# Fitting a nanobody to the helical face of a RidA family protein

A glutamate near the end of a helix marked this site on a RidA family protein from Pseudomonadota. The starting nanobody met it with both backbone and side chains of CDR3, its third binding loop.

Target sequence: MSAKPPLSPARVVGNLVFTSGQLARGADGAIVAGGIEAQAKQVMANLAEVLADNGCTPADVVKVTAWLTDASYGAAFNAAYREVFGEPYPARSTVVSGLLAPDALIEVEAIALKP

Starting nanobody: QVQLQESGGGLVQAGGSLRLSCTASGRLSYFNVVGWFRQAPGKDREFVAAIKVASGSTDNAGSVKGRFTISRDNAKNTVYLQMNSLKPEDTAVYYCAASYGKTAGDSSYYQYWGQGTQVTVSS

Co-folded model of the target and the binder:
């Protein structure tokens, strides 16, 4: 696989940063092992890294959208989410959906306001 | 993909001191927590010390309290572990780790790890 996907990790419009959806890919590009607990932690780290690349921290995030492949994953997602976000929390939508990547259980994107 | 690099390990006599350094390819100040873990042969990786990057507040494992001090230098993008009064039981590979989350003492919350630096304390 040599072609880049047709997406940017993030786009900046004025002072708003829009990230692409993050999957639980580790350093080797594969979805990490360990089920939803491991994947949720990795997705949140990947999201925070994209924000940092664009001059933002999690405190700058105003909106999060999350897709989970199963409704039972909500608690593990919330646990990883609370590790990265605190009060005041971003506005959030969380829904059950299939995901395009094999083995992915969770995908998360964010909109942040640059300080 | 942020990479972490440890340095400063080596061989030292019991009672001696070493200072380990950890630098990141990106800005360490974007991480919430940076910590040190260690692993001796045949044992599980264990927590040593951590620092909250923004506040500078620290947490140390009981076994190293009073002997090891974690600190940061934001201008140099570096976290340090000052190890004093070293004992043979401190012999281990020491790992720097970083997290965007708030939990300090549980290695499962760190997604960014260095390759490790060997510390050997001789009697």
């Amino acid at each position: 696989m040599s072609a880049k996907p047709p997406l940017s990790p993030a786009r900046v419009v004025g002072n708003l940063v829009f990230t692409s959806g993050q999957l639980a890919r580790g350093a080797d590009g594969a979805i990490v092992a360990g089920g939803i607990e491991a994947q949720a932690k990795q997705v949140m780290a990947n999201l925070a890294e994209v924000l940092a690349d664009n001059g933002c921290t999690p405190a700058d995030v105003v909106k999060v959208t999350a897709w989970l492949t199963d409704a039972s994953y909500g608690a593990a997602f919330n646990a990883a989410y609370r590790e990265v976000f605190g009060e005041p929390y971003p506005a959030r939508s969380t829904v059950v959906s299939g995901l395009l990547a094999p083995d992915a259980l969770i995908e998360v994107e964010a909109i942040a306001l640059k300080p | 993909q942020v990479q972490l690099q440890e340095s400063g390990g080596g061989l030292v006599q019991a009672g001696g001191s070493l200072r380990l350094s950890c630098t990141a390819s990106g800005r360490l100040s974007y991480f919430n927590v940076v910590g040190w873990f260690r692993q001796a042969p045949g044992k599980d990786r264990e927590f040593v010390a951590a620092i909250k990057v923004a506040s500078g507040s620290t947490d140390n494992a009981g076994s190293v309290k009073g002997r090891f001090t974690i600190s940061r230098d934001n201008a140099k993008n570096t976290v340090y572990l000052q190890m004093n009064s070293l004992k043979p039981e401190d012999t281990a590979v020491y790992y720097c780790a970083a997290s965007y989350g708030k939990t300090a003492g549980d290695s499962s919350y760190y997604q960014y790890w260095g390759q490790g630096t060997q510390v050997t304390v001789s009697s």

All structures and binding changes were computed by a prediction model, not measured. Residues are numbered sequentially along each chain, not by an antibody scheme.

Besides that glutamate, Glu83, CDR3 covered a target helix bearing Lys41, Ala45 and Glu49. Every mutation was made in the binder, and each variant was built on and compared with the current lead, the best design so far.

## Val53→Ile and Ser108→Gly

Val53 in CDR2 had no lasting target contact, while Ser108 in CDR3 hydrogen-bonded to target Lys41. Predicted binding was greatly reduced, and the pair was discarded. Ile53 also made no lasting contact, and Gly108 only grazed the lysine. Losing the hydroxyl or loosening the loop may have contributed.

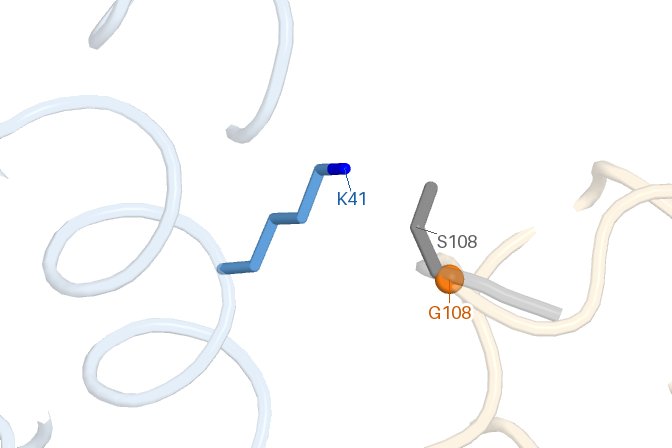
Ser108→Gly beside target Lys41, with the old side chain in gray, the new residue in orange and the target in blue. Each close-up shows one of several predicted models, with close polar atoms joined by dashes; the text counts only contacts that most of the models share.

## Tyr30→Leu and Lys102→Tyr

Tyr30 in CDR1 lay against target Ala52, Gly55 and Thr57, and Lys102 in CDR3 held target Glu83 through backbone hydrogen bonds and packing. The variant was a far poorer predicted binder and was dropped. It could not be placed reliably, so no contacts explained the loss.

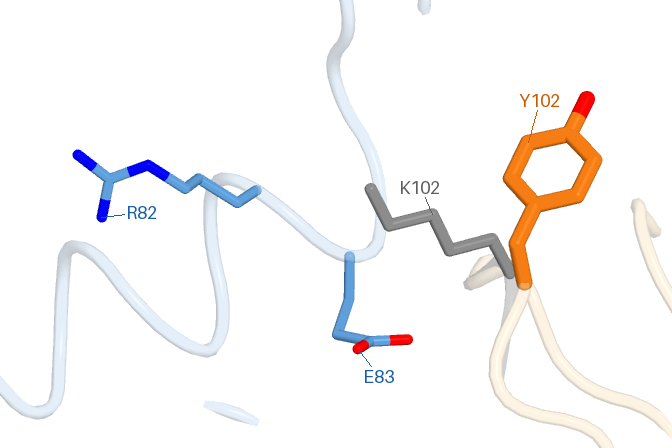
Lys102→Tyr near target Arg82 and Glu83, with the variant overlaid on the earlier pose.

## Gly101→Phe and Thr103→Ser

In CDR3, Gly101 only brushed target Glu83 and Val84, while Thr103 hydrogen-bonded to that glutamate. Predicted binding improved, and this variant became the current lead.

Phe101 nestled among target Lys41, Met44, Ala45, Glu83 and Val84, and Ser103 preserved the threonine's bonds. Binder Lys102 gained a hydrogen bond to the target's Phe85 backbone, although binder Val2 and Ser108 lost their bonds. The ring probably helped by burying nonpolar surface between two helices, but it was not tested alone.

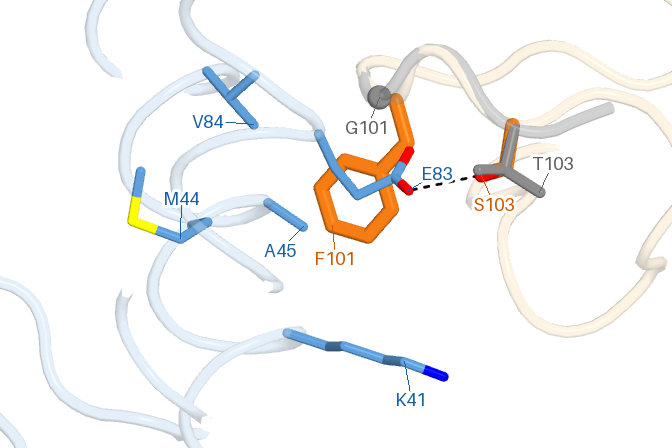
Gly101→Phe and Thr103→Ser with target Lys41, Met44, Ala45, Glu83 and Val84.

## Tyr100→Met and Gln111→Tyr

These CDR3 residues rested on one target helix, Tyr100 against Ala48 and Glu49, and Gln111 against Ala45. The variant was expected to be a much weaker binder and was set aside. Met100 retained only the Ala48 contact, while Tyr111 added target Gln42. Binder Tyr112 also lost its hydrogen bond to target Glu49. New bonds from binder Gln1 and Ser108 apparently could not compensate.

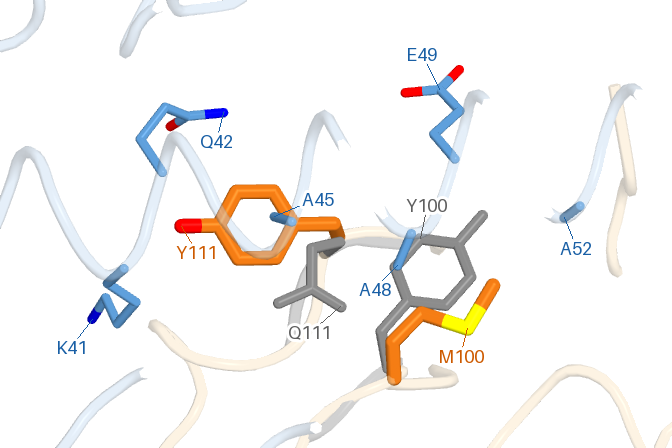
Tyr100→Met and Gln111→Tyr near target Gln42, Ala45, Ala48 and Glu49.

## Ser29→His and Ser103→Lys

Ser29 in CDR1 scarcely reached target Thr57, and Ser103 bonded to target Glu83 through both backbone and side chain. Predicted binding was essentially unchanged, so the current lead stayed. His29 remained peripheral, while Lys103 kept the backbone bond and lay against the glutamate. The hydroxyl at 103 thus seemed dispensable, though a restored bond from binder Ser108 to target Lys41 may have masked a cost.

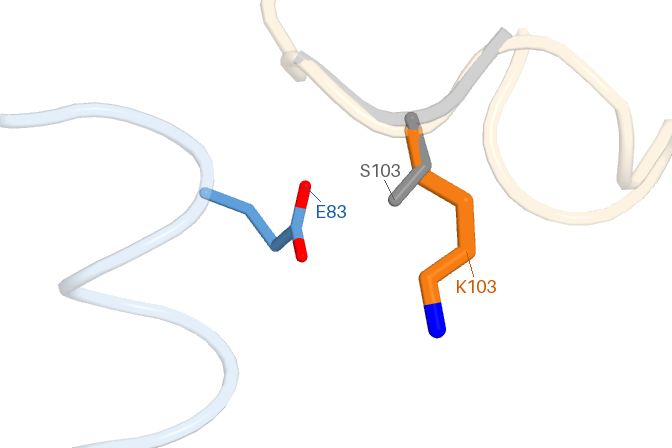
Ser103→Lys beside target Glu83.

## Phe101→Gln and Lys102→Trp

Phe101 occupied the patch around target Met44 and Val84, while Lys102 bonded to target Glu83 and Phe85. Predicted binding was sharply reduced, and neither mutation was kept. No dependable pose emerged, leaving the cause unresolved.

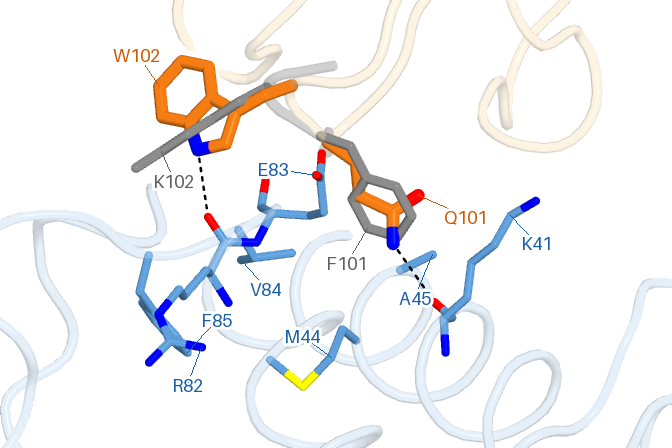
Phe101→Gln and Lys102→Trp near target Met44, Glu83, Val84 and Phe85.

## Gln111→Ile and Tyr112→Glu

At the end of CDR3, Gln111 touched target Ala45 and Tyr112 hydrogen-bonded to target Glu49. This much poorer predicted binder was rejected. Ile111 hardly reached the alanine, and Glu112 brought a negative charge close to Glu49. Trading a hydrogen bond for repulsion was a likely cause.

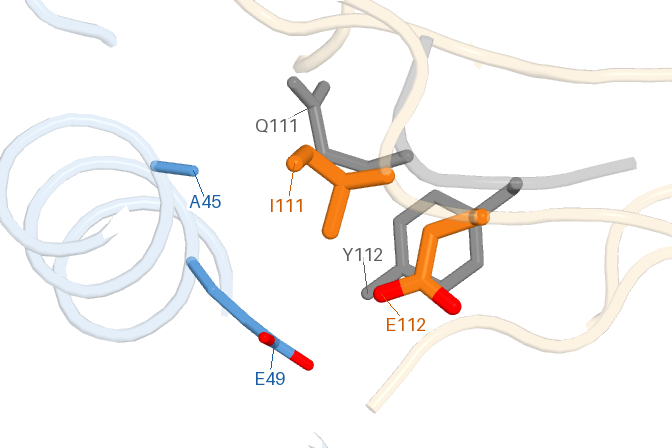
Gln111→Ile and Tyr112→Glu with target Ala45 and Glu49.

## Phe101→Gln and Tyr109→Phe

Phe101 bridged the target helices, and Tyr109, also in CDR3, leaned on target Lys41 and Glu83. The variant was expected to bind far more weakly and was discarded. Phe109 kept both contacts. Gln101 hydrogen-bonded to the target's Lys41 backbone and touched Glu83, but lost Met44, Ala45 and Val84. This suggested that a polar amide was a poor substitute for the ring.

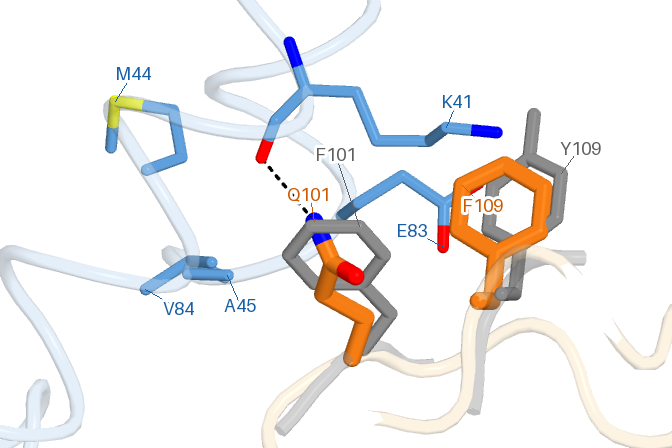
Phe101→Gln and Tyr109→Phe with target Lys41, Met44, Ala45, Glu83 and Val84.

## Phe101→Arg and Tyr109→Trp

Both original rings contacted target Lys41 and Glu83, with Phe101 also covering the nonpolar patch. Predicted binding was greatly reduced, and the current lead stood. The complex was too uncertain to interpret, although charge at 101 or added bulk at 109 could have interfered.

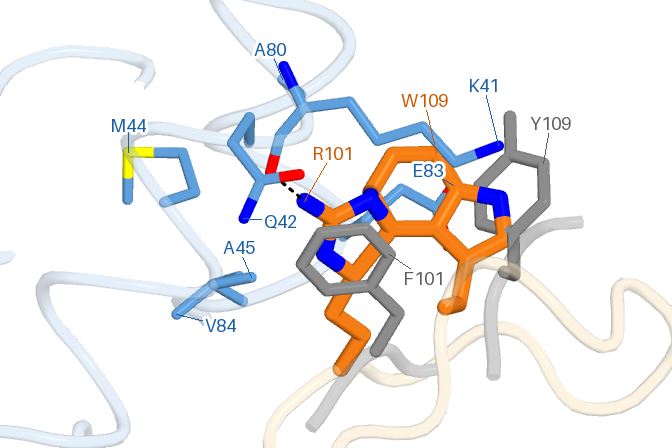
Phe101→Arg and Tyr109→Trp near target Lys41, Met44, Glu83 and Val84.

## Lys102→Val and Tyr109→Lys

Lys102 and Tyr109 both met target Glu83, and also reached target Phe85 and Lys41, respectively. The result, a far poorer predicted binder, was dropped. It had no reliable placement, so repulsion between the new lysine and target Lys41 remained only a possibility.

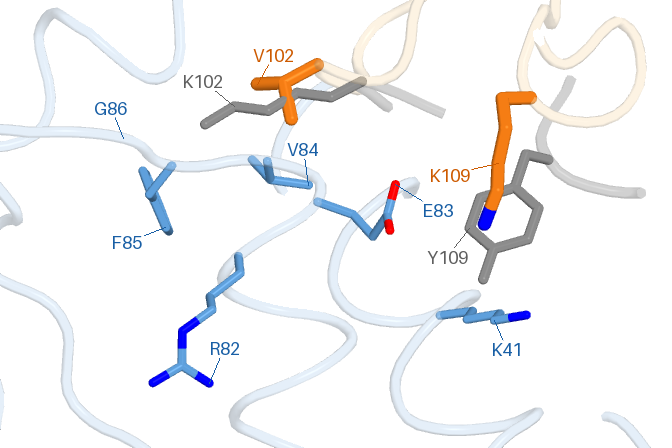
Lys102→Val and Tyr109→Lys near target Lys41, Glu83 and Phe85.

## Phe101→Met and Lys102→Trp

Phe101 sat between the target helices, next to the bonds from Lys102 to target Glu83 and Phe85. A much weaker binder was predicted, and the variant was abandoned. Its pose was uncertain. Methionine preserved nonpolar character, but its effect could not be separated from the tryptophan's.

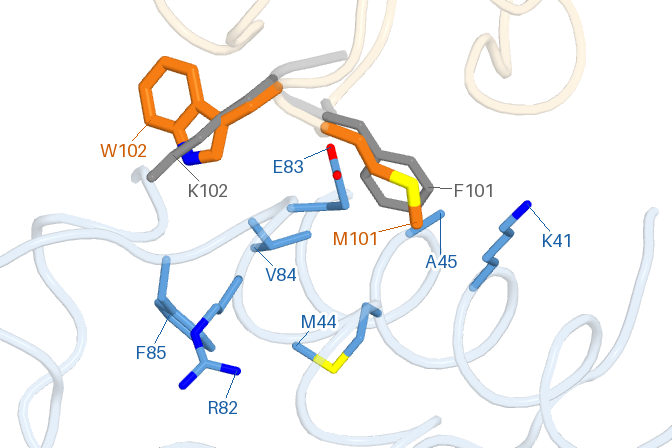
Phe101→Met and Lys102→Trp near target Met44, Glu83, Val84 and Phe85.

## Tyr30→Arg and Tyr109→Phe

In the current lead, Tyr30 lay against target Ala52, Gly55 and Cys56, and Tyr109 against target Lys41 and Glu83. The variant was a better predicted binder, and both mutations were carried forward.

Arg30 kept the Ala52 contact and formed a salt bridge with target Asp53, while Phe109 packed as the tyrosine had. Arginine offers both a nonpolar stem and a charged tip, which plausibly suited this alanine and aspartate pair, though the two mutations were not separated.

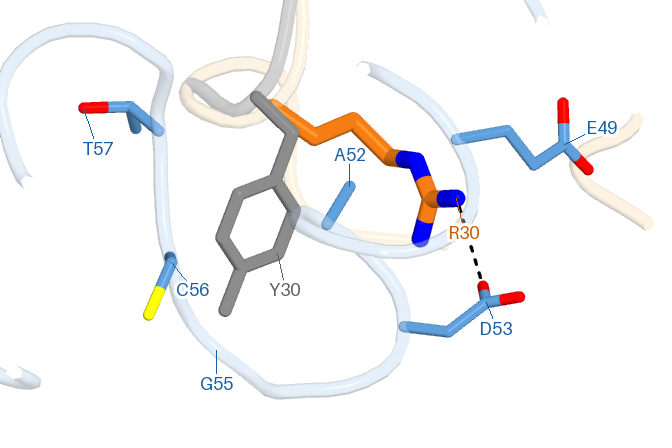
Tyr30→Arg near target Ala52, Asp53, Gly55 and Cys56.

## Gln111→Val and Tyr112→Arg

Gln111 rested on target Ala45, and Tyr112 hydrogen-bonded to target Glu49. Predicted binding was reduced, so neither mutation was retained. Binder Arg112 and Arg30 both formed salt bridges with Glu49, but Val111 only skimmed the alanine. Exposed charge pairs compete with water and may not have repaid the lost packing.

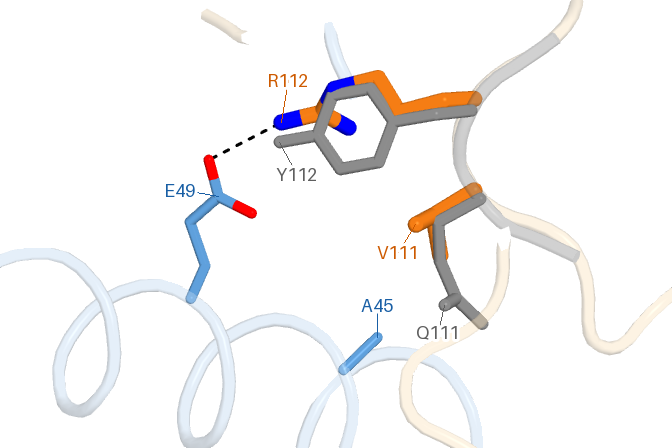
Gln111→Val and Tyr112→Arg with target Ala45 and Glu49.

## Arg30→Gly and Lys102→Asn

Arg30 engaged target Ala52 and Asp53, while Lys102 held target Glu83. The variant was expected to be a far weaker binder and was rejected. Asn102 preserved the Glu83 contacts, whereas Gly30 lost the salt bridge and most of its packing, making position 30 the likelier source of the decline.

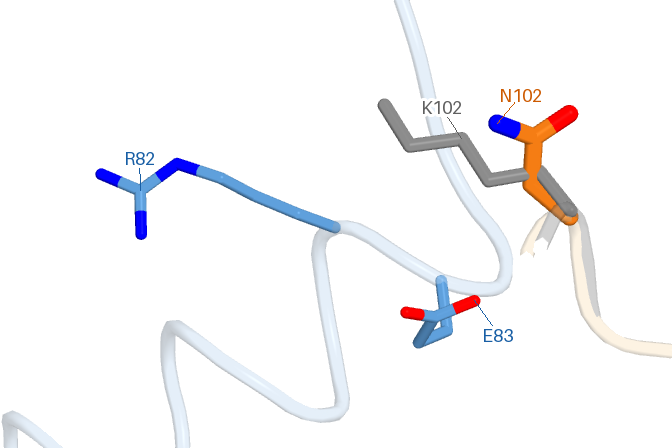
Lys102→Asn beside target Arg82 and Glu83.

## Lys52→Arg and Ala54→Arg

Neither of these binder CDR2 residues touched the target consistently. Predicted binding improved, and the variant became the current lead. Arg54 reached target Thr57 in a loop, while Arg52 still had no stable partner. The longer side chain at 54 probably extended the interface, although an indirect effect of Arg52 could not be excluded.

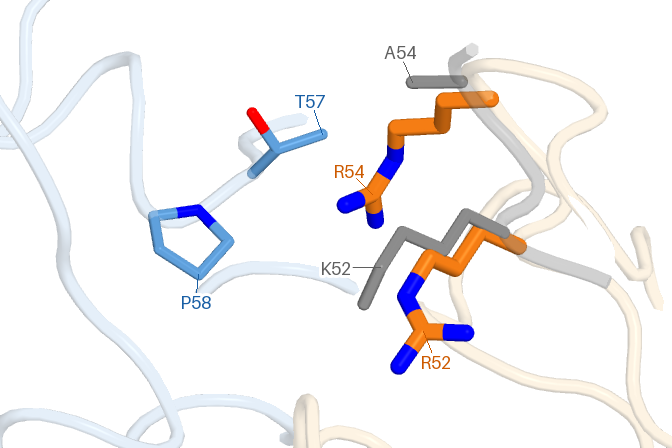
Lys52→Arg and Ala54→Arg near target Thr57 and Pro58.

## Arg30→Tyr and Phe101→Gly

Arg30 paired with target Asp53, and Phe101 covered the patch around target Met44. Restoring the starting residues greatly reduced predicted binding, and the current lead was kept. The nanobody shifted, with Tyr30 lying along target Ala52 and Gly55 to Thr57, and Gly101 only grazing target Glu83 and Val84. Losing the salt bridge and ring packing together probably explained the drop.

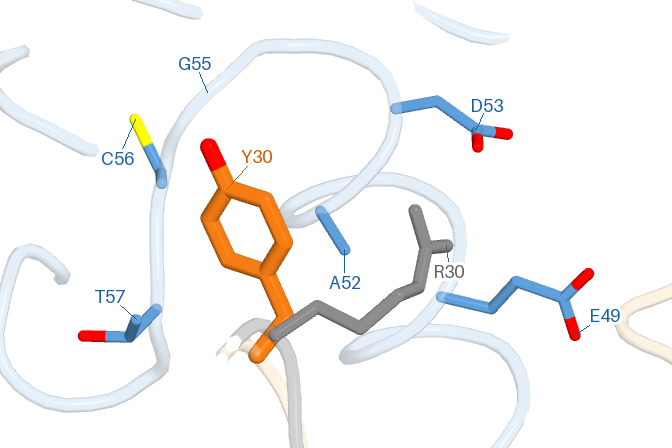
Arg30→Tyr near target Ala52, Asp53, Gly55, Cys56 and Thr57.

## The resulting design

The best design combined Tyr30→Arg, Lys52→Arg, Ala54→Arg, Gly101→Phe, Thr103→Ser and Tyr109→Phe. It was a far better predicted binder than the starting nanobody, with a confidently modelled interface.

Final sequence: QVQLQESGGGLVQAGGSLRLSCTASGRLSRFNVVGWFRQAPGKDREFVAAIRVRSGSTDNAGSVKGRFTISRDNAKNTVYLQMNSLKPEDTAVYYCAASYFKSAGDSSFYQYWGQGTQVTVSS

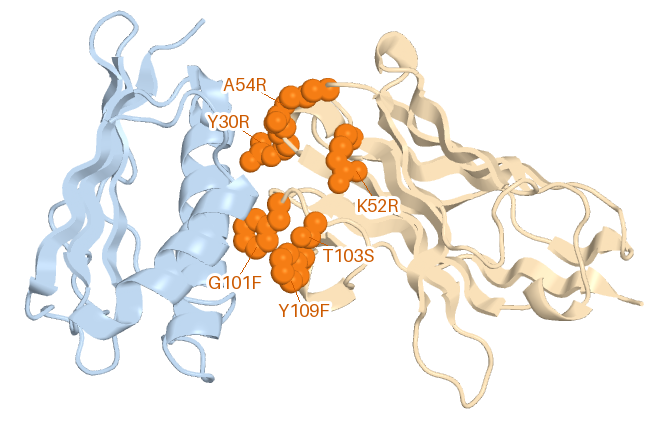
The final complex, with the target in pale blue, the binder in pale orange and side chains that differ from the start as orange spheres.

## What this target wants from a binder

Because mutations came in pairs, preferences at single positions remained inferences. The predictions favored phenylalanine at binder position 101, between target Met44 and Val84, followed by backbone hydrogen bonds from positions 102 and 103 to target Glu83. Position 103 accepted varied side chains, whereas every variant replacing Lys102 fared much worse. Either phenylalanine or tyrosine served at 109, against target Lys41 and Glu83.

Around this core, the predictions favored arginine at 30 for target Asp53 and the CDR2 arginine pair, with Arg54 reaching target Thr57. They also favored keeping binder Tyr100, Ser108, Gln111 and Tyr112 along the helix bearing target Lys41 and Glu49. They argued against glycine or polar residues at 101, glycine at 30, valine or isoleucine at 111, and a negative charge facing target Glu49.